Student: What surface does this nanobody cover on its target, a DUF3768 domain-containing protein from an unclassified Caulobacter?

The target sequence is: MALTRRVAAVAQLNDEHRAYPGPGWVLSAGVEALGAERRAAITLAVKAYDAFGVDADPIGERSFGAFEAAGCRLVWVIEYYDLNYQHGSLNPGDPRVTRRLLKVMLAEEYRPGVRR

The starting nanobody is: QVQLQESGGGLVQAGGSLRLSCAASGSTGSFDPMGWYRQAPGKEREFVAGITPKGRPAYADSVKGRFTISRDNAKNTVYLQMNSLKPEDTAVYYCAVTSFDSNGGSLFRPEGADYWGQGTQVTVSS

Co-folded model of the target and the binder:
């Protein structure tokens, strides 16, 4: 019960963060170089992303997506930091102690070798 | 590839101020997190301040309230305004660009930095 509630709270905050591009979003150098039209299309695709299933999102946090937009293969990911970006958040379900960073990058820029 | 050039270091009396600059050239350093680090003789390099591409700052506890980090993405330059300087702030100050990829490290940990400047000396006399 507590783990399910924690996961649901995290997923809701991730959805809210993904809905509103702003200071908590960063685009990789590769995405920035595509130009304004393609960046806008990619941003819209991240906001509209809904391909969460047991294979793509087995924990259910809704923190990662691989997608295609603007002729590119792309990844978005949300990372949870403390307010000072020095450590992972102690409680990603609490925005008062968590800074979310949504990163959008070309698929070839993503390096998934470290567990999240 | 990113090349980093620090400037603005020097000798200042305690209580004084300095402003450090870090100009990035080569690739698009303005799209990466950047940070300032310092190393005093006989000590390990430590984090001082960092800033995300969209301008969110972070500070070490020892400098919070006295130092302000900022960036000018049009000039690919990051600044560190250092006020109320103390002798213990004496060190070589380095700027660095951290890896954008989500390779599991802290955003501003020195071990995650891909590119470093050569450093600028700050000396605070009492």
């Amino acid at each position: 019960m507590a783990l399910t509630r924690r996961v649901a709270a995290v997923a809701q905050l991730n959805d809210e963060h993904r809905a509103y591009p702003g200071p908590g979003w960063v685009l990789s150098a590769g995405v920035e170089a595509l130009g304004a039209e393609r960046r806008a299309a990619i941003t819209l695709a991240v906001k509209a992303y809904d391909a969460f299933g047991v294979d793509a999102d087995p924990i259910g946090e809704r923190s990662f997506g691989a997608f295609e937009a603007a002729g590119c293969r792309l990844v978005w990911v949300i990372e949870y930091y403390d307010l000072n970006y020095q450590h992972g958040s102690l409680n990603p379900g609490d925005p008062r102690v968590t800074r979310r960073l949504l990163k959008v990058m070309l698929a070839e820029e993503y390096r998934p070798g470290v567990r999240r | 590839q990113v090349q980093l050039q620090e400037s603005g270091g020097g000798l200042v009396q305690a209580g004084g101020s300095l402003r450090l600059s870090c100009a990035a050239s080569g690739s698009t350093g303005s799209f990466d997190p950047m940070g300032w680090y310092r190393q005093a003789p006989g000590k390990e390099r430590e984090f001082v301040a960092g800033i995300t591409p969209k301008g969110r700052p972070a500070y070490a506890d020892s400098v919070k309230g006295r130092f302000t980090i900022s960036r000018d993405n049009a000039k690919n330059t990051v600044y560190l305004q250092m006020n109320s300087l103390k002798p213990e702030d004496t060190a070589v100050y380095y700027c660095a660009v951290t890896s954008f990829d989500s390779n599991g490290g802290s955003l501003f940990r020195p071990e995650g930095a891909d590119y470093w400047g050569q450093g600028t000396q700050v000396t605070v006399s009492s």

Tutor: It covers several strands, their neighbouring loops and a little helix, a surface mixing hydrophobic and charged side chains. Every structure and binding outcome here comes from computation, and none from experiment. Numbering runs sequentially along each chain, with no antibody scheme.

Student: With the starting design as the reference, what does L107W in CDR3 do?

Tutor: The starting design has no reliable pose, so its Leu107 has no assignable contacts. The variant is predicted to bind more weakly. It also lacks a reliable pose, leaving the drop unexplained.

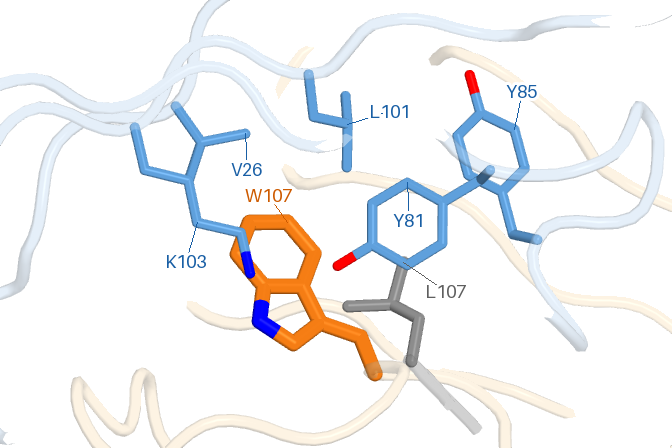
L107W beside target Tyr81, Tyr85 and Leu101, with the old side chain gray, the new one orange and target residues blue. The close-ups each come from a single predicted structure, whose polar contacts are dashed; the text goes by what most predictions agree on, which may be fewer bonds.

Student: And R56S, in CDR2?

Tutor: The binder's Arg56 likewise has no known partners. Predicted affinity falls, and the placement stays uncertain. Removing this long, charged side chain is evidently not enough.

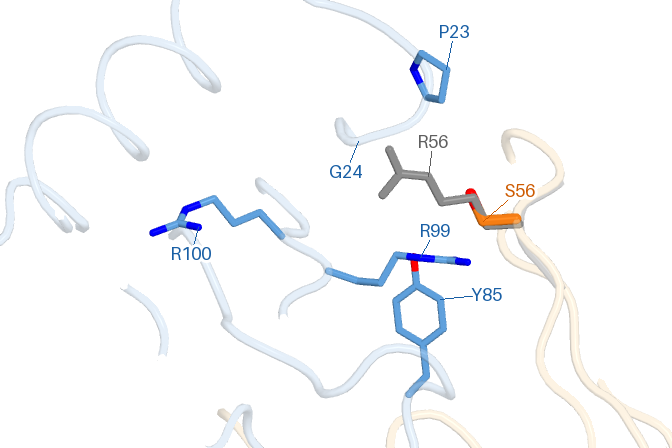
R56S with target Pro23, Gly24 and Tyr85.

Student: What about N103R with F108H?

Tutor: Neither CDR3 residue, Asn103 or Phe108, has dependable contacts. The pair is predicted to be damaging, and with the pose still unsettled I cannot say why.

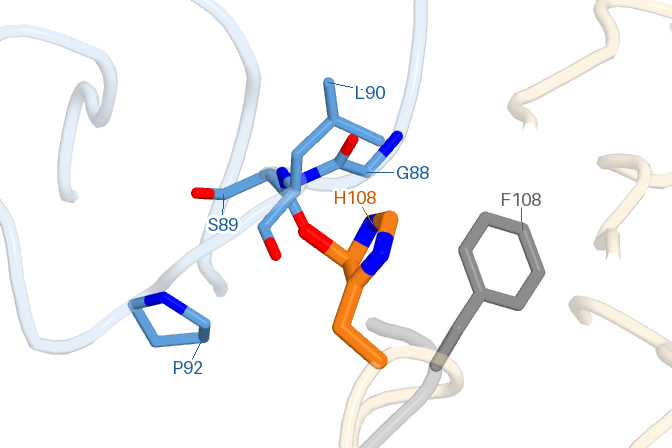
F108H near target Gly88, Ser89 and Leu90, with the old binder laid onto the new pose.

Student: What happens with R56L and F100I together?

Tutor: The binder's Arg56 and Phe100 again have no defined contacts. This variant is predicted to bind far more tightly, and it becomes the reference. A confident pose appears, with Leu56 resting on target Pro23. Binder Ile100 lies against target Val26, Ser28 and Lys103, and its backbone hydrogen-bonds to that lysine. Leucine may suit the nonpolar proline ring better than arginine or serine, and isoleucine may fit the strands better than a broad aromatic ring. Neither substitution can be credited alone.

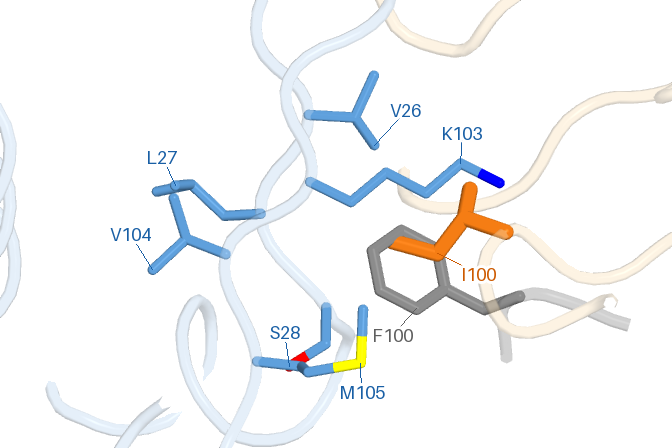
F100I among target Val26, Ser28 and Lys103.

Student: From that reference, what do I100V and S106Y do?

Tutor: Binder Ile100 has the contacts just described, while Ser106 in CDR3 touches target Gln86 and hydrogen-bonds to the backbone of Tyr85 and Gln86. Predicted affinity falls sharply, and the pose becomes unreliable. Valine offers less packing surface, and tyrosine may be too large for serine's bonding geometry. Either could be responsible.

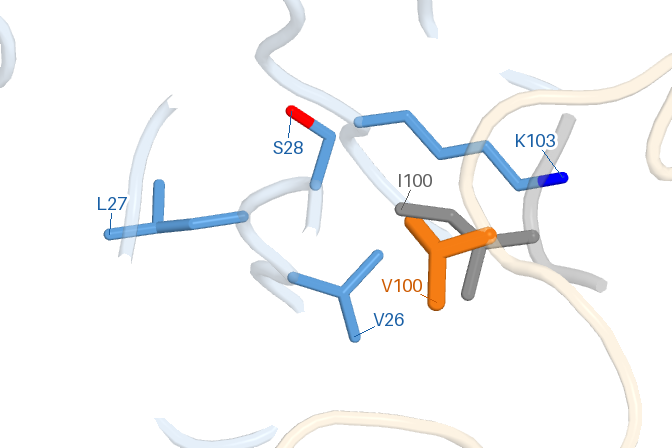
I100V with target Val26, Ser28 and Lys103.

Student: How about I100P with E111S?

Tutor: Binder Ile100 sits on the target strands, whereas Glu111 in CDR3 only grazes target Arg116. The variant is predicted to bind much more weakly, with no dependable pose. Proline constrains the backbone and lacks an amide hydrogen, making it a plausible cause, though losing the acid could also matter.

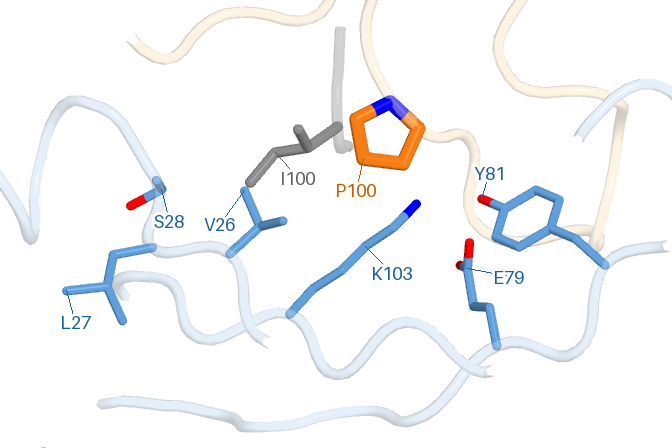
I100P near target Val26, Ser28 and Lys103, with the variant laid onto the reference pose.

Student: D101R reverses a charge in CDR3. What follows?

Tutor: Binder Asp101 forms a salt bridge with target Arg116. The substitution is predicted to be tolerated, with about no change, so the reference stays. The bridge is gone, and the new arginine lies near the like charge of target Arg111. That suggests the bridge contributes little, perhaps because water screens these charges.

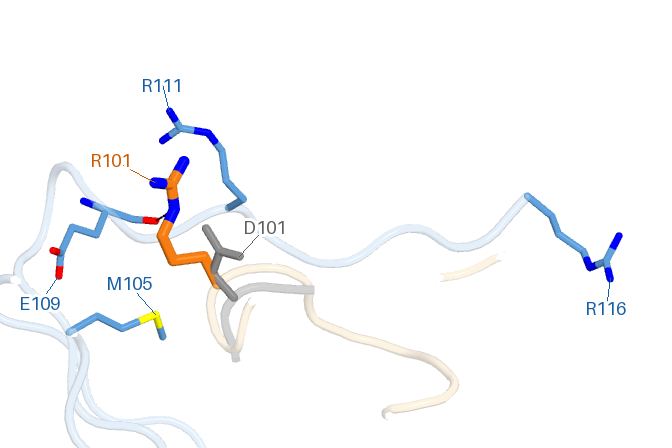
D101R with target Glu109, Arg111 and Arg116.

Student: And S106P with L107F?

Tutor: Binder Ser106 bonds to the target's Tyr85 and Gln86 backbone. Leu107 nestles against target Tyr81, Tyr85 and Leu101, and makes a backbone-to-backbone hydrogen bond with Tyr85. The pair is predicted to be severely damaging, and no pose can be trusted. Proline removes serine's hydroxyl and phenylalanine may crowd the neighbouring rings, but their effects cannot be separated.

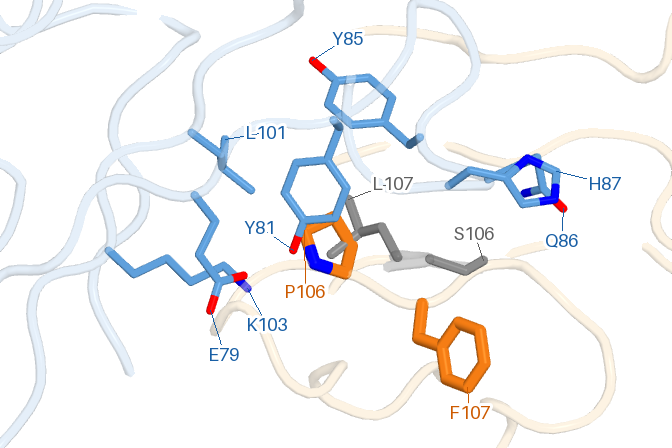
L107F and S106P near target Tyr81, Tyr85 and Gln86, with the variant laid onto the reference pose.

Student: What does L107Q do alone?

Tutor: It replaces the leucine touching target Tyr81, Tyr85 and Leu101. Predicted affinity falls steeply, and confidence in the pose goes too. Glutamine could still make the backbone bond, so the likely problem is its side chain, a polar amide in a hydrophobic patch.

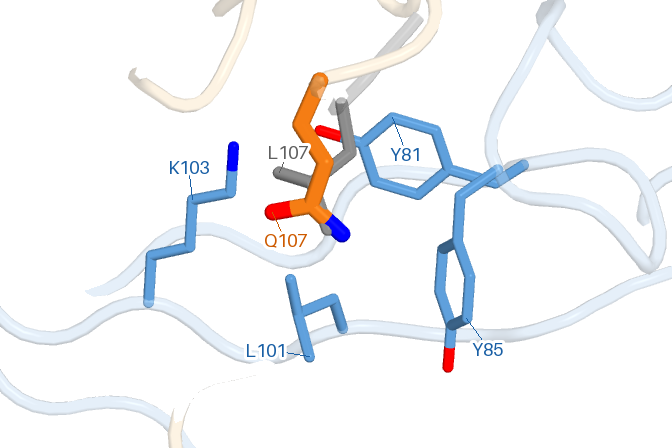
L107Q near target Tyr81, Tyr85 and Leu101, with the variant laid onto the reference pose.

Student: What about A58V with N103P?

Tutor: Ala58 in CDR2 rests on target Asn84, and binder Asn103 only brushes target Glu79, Gly113 and Val114. This variant is predicted to bind far more weakly and has no settled pose. Valine might crowd Asn84, or proline might distort CDR3. Even a residue with little contact can shape its loop.

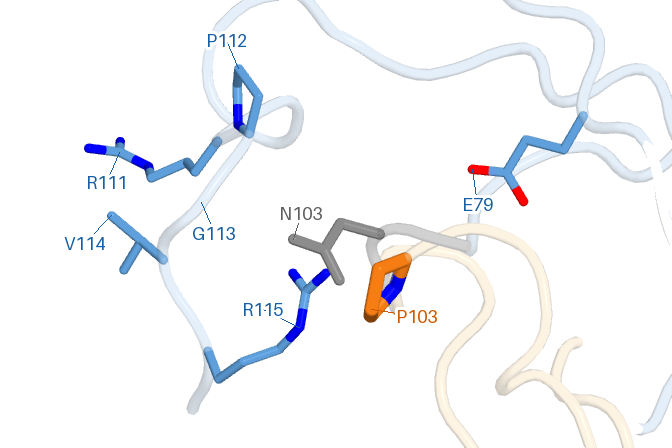
N103P with target Glu79, Gly113 and Val114.

Student: How does P53W fare?

Tutor: Pro53 in CDR2 leans on target Val26. Tryptophan there is predicted to be highly damaging, leaving the pose uncertain. The large ring may not fit, or the loop may need proline's rigidity.

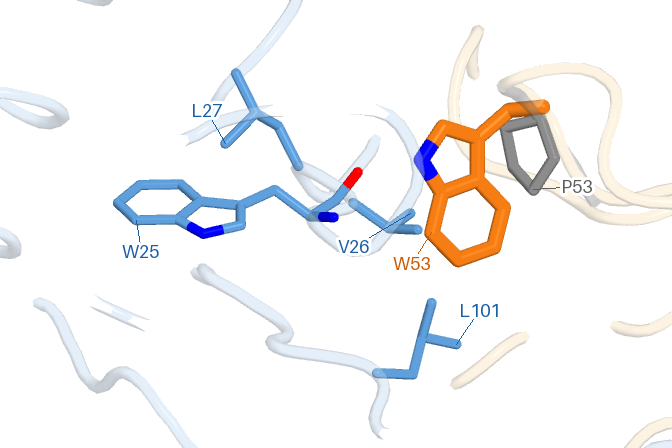
P53W near target Trp25 and Val26, with the variant laid onto the reference pose.

Student: And P53S together with L107I?

Tutor: Binder Pro53 contacts target Val26, and Leu107 contacts target Tyr81, Tyr85 and Leu101. There is a large fall in predicted affinity, without a reliable pose. Serine gives up rigidity and nonpolar contact, while isoleucine branches closer to the backbone than leucine does. Either change could spoil the fit.

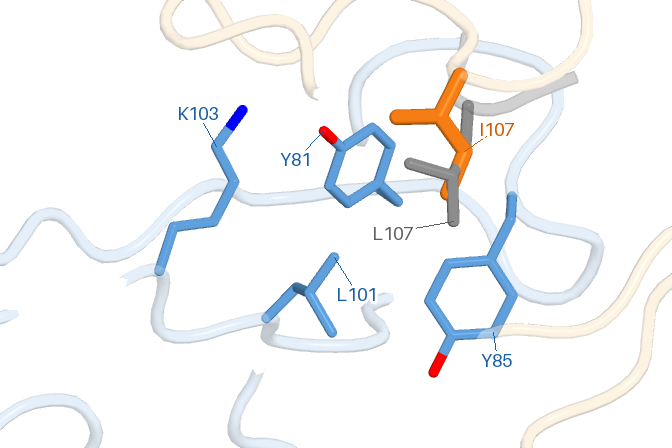
L107I with target Tyr81, Tyr85 and Leu101.

Student: What if P53W is paired with I100V?

Tutor: The binder's Pro53 and Ile100 both touch target Val26. The variant is predicted to bind much more weakly, again with no trustworthy pose. P53W does that alone, so this reveals little about valine.

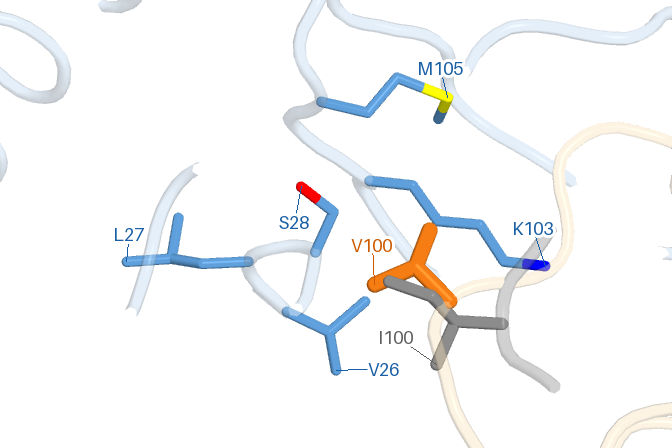
I100V, in the variant with P53W, beside target Val26, Ser28 and Lys103.

Student: What does N103I do?

Tutor: Binder Asn103 makes only glancing contact with target Glu79, Gly113 and Val114. The substitution is predicted to be advantageous, and the variant becomes the reference. Ile103 packs against target Glu79, Met105, Tyr110 and Pro112, and its backbone hydrogen-bonds to that of Gly113. A branched hydrophobic side chain probably fills a largely nonpolar space that asparagine leaves underused. That seems to outweigh binder Asp101 now lying near the like charge of target Glu109.

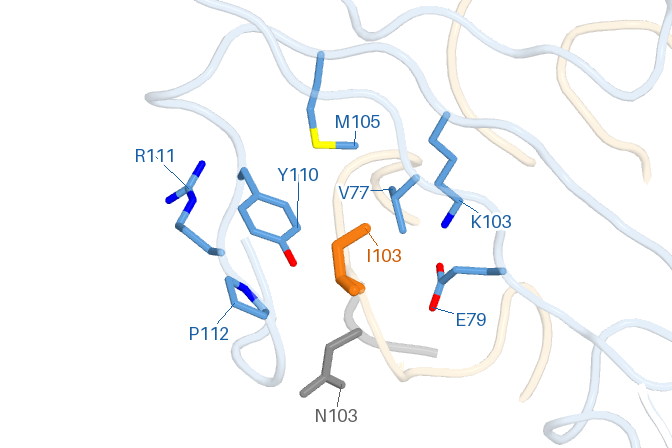
N103I among target Glu79, Met105, Tyr110 and Pro112.

Student: What do A58G and D101E do to this reference?

Tutor: Binder Ala58 touches target Asn84, while Asp101 touches target Met105 and sits near Glu109. Predicted affinity rises, and both substitutions are kept. Gly58 has just faint contact with target Asn84 and Tyr85. Glu101 packs against target Ser28, Met105 and Glu109, and gains both a salt bridge and a backbone-to-backbone bond with Arg111, though the like charge remains close.

Elsewhere, binder Leu56 reaches target Tyr85, and Ile103 gains a backbone bond to target Arg111. Binder Ser102 loses its backbone bond to target Lys103, and binder Arg109 stops touching target Gln86. Glutamate's reach may help, or glycine may let CDR2 settle. Since D101R is about neutral in the earlier reference, I would not credit charge alone.

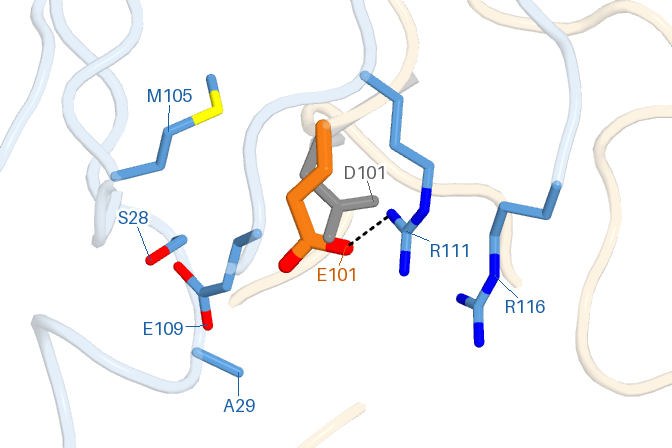
D101E with target Met105, Glu109 and Arg111.

Student: Which design is best overall?

Tutor: That last variant, carrying R56L, A58G, F100I, D101E and N103I. It has a confident modelled interface and is predicted to bind far more tightly than the start.

Its sequence is: QVQLQESGGGLVQAGGSLRLSCAASGSTGSFDPMGWYRQAPGKEREFVAGITPKGLPGYADSVKGRFTISRDNAKNTVYLQMNSLKPEDTAVYYCAVTSIESIGGSLFRPEGADYWGQGTQVTVSS

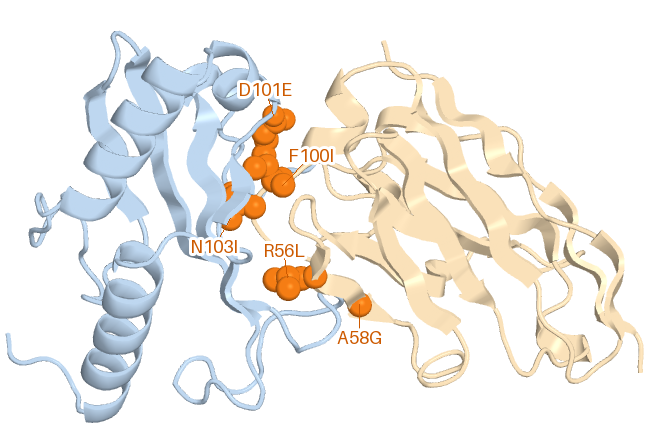
The final complex, with the target pale blue, the binder pale orange and side chains that differ from the start as orange spheres.

Student: So what does this target want from a binder?

Tutor: The predictions favor aliphatic side chains in CDR3: Ile100 on target Val26 and Ser28, Ile103 against target Tyr110 and Pro112, and Leu107 against target Tyr81, Tyr85 and Leu101. In CDR2 they favor Pro53 on target Val26 and Leu56 on target Pro23 and Tyr85. Hydrogen bonds, many involving backbone, accompany this packing, including those from the small, polar binder Ser106 to target Tyr85 and Gln86. Glutamate at binder position 101 and glycine at 58 are favored as a pair.

The clearest things to avoid are polar glutamine at binder position 107 and bulky tryptophan at 53. With less certainty, because these substitutions come in pairs, the predictions also disfavor proline at binder positions 100, 103 and 106, and larger side chains at 58 and 106.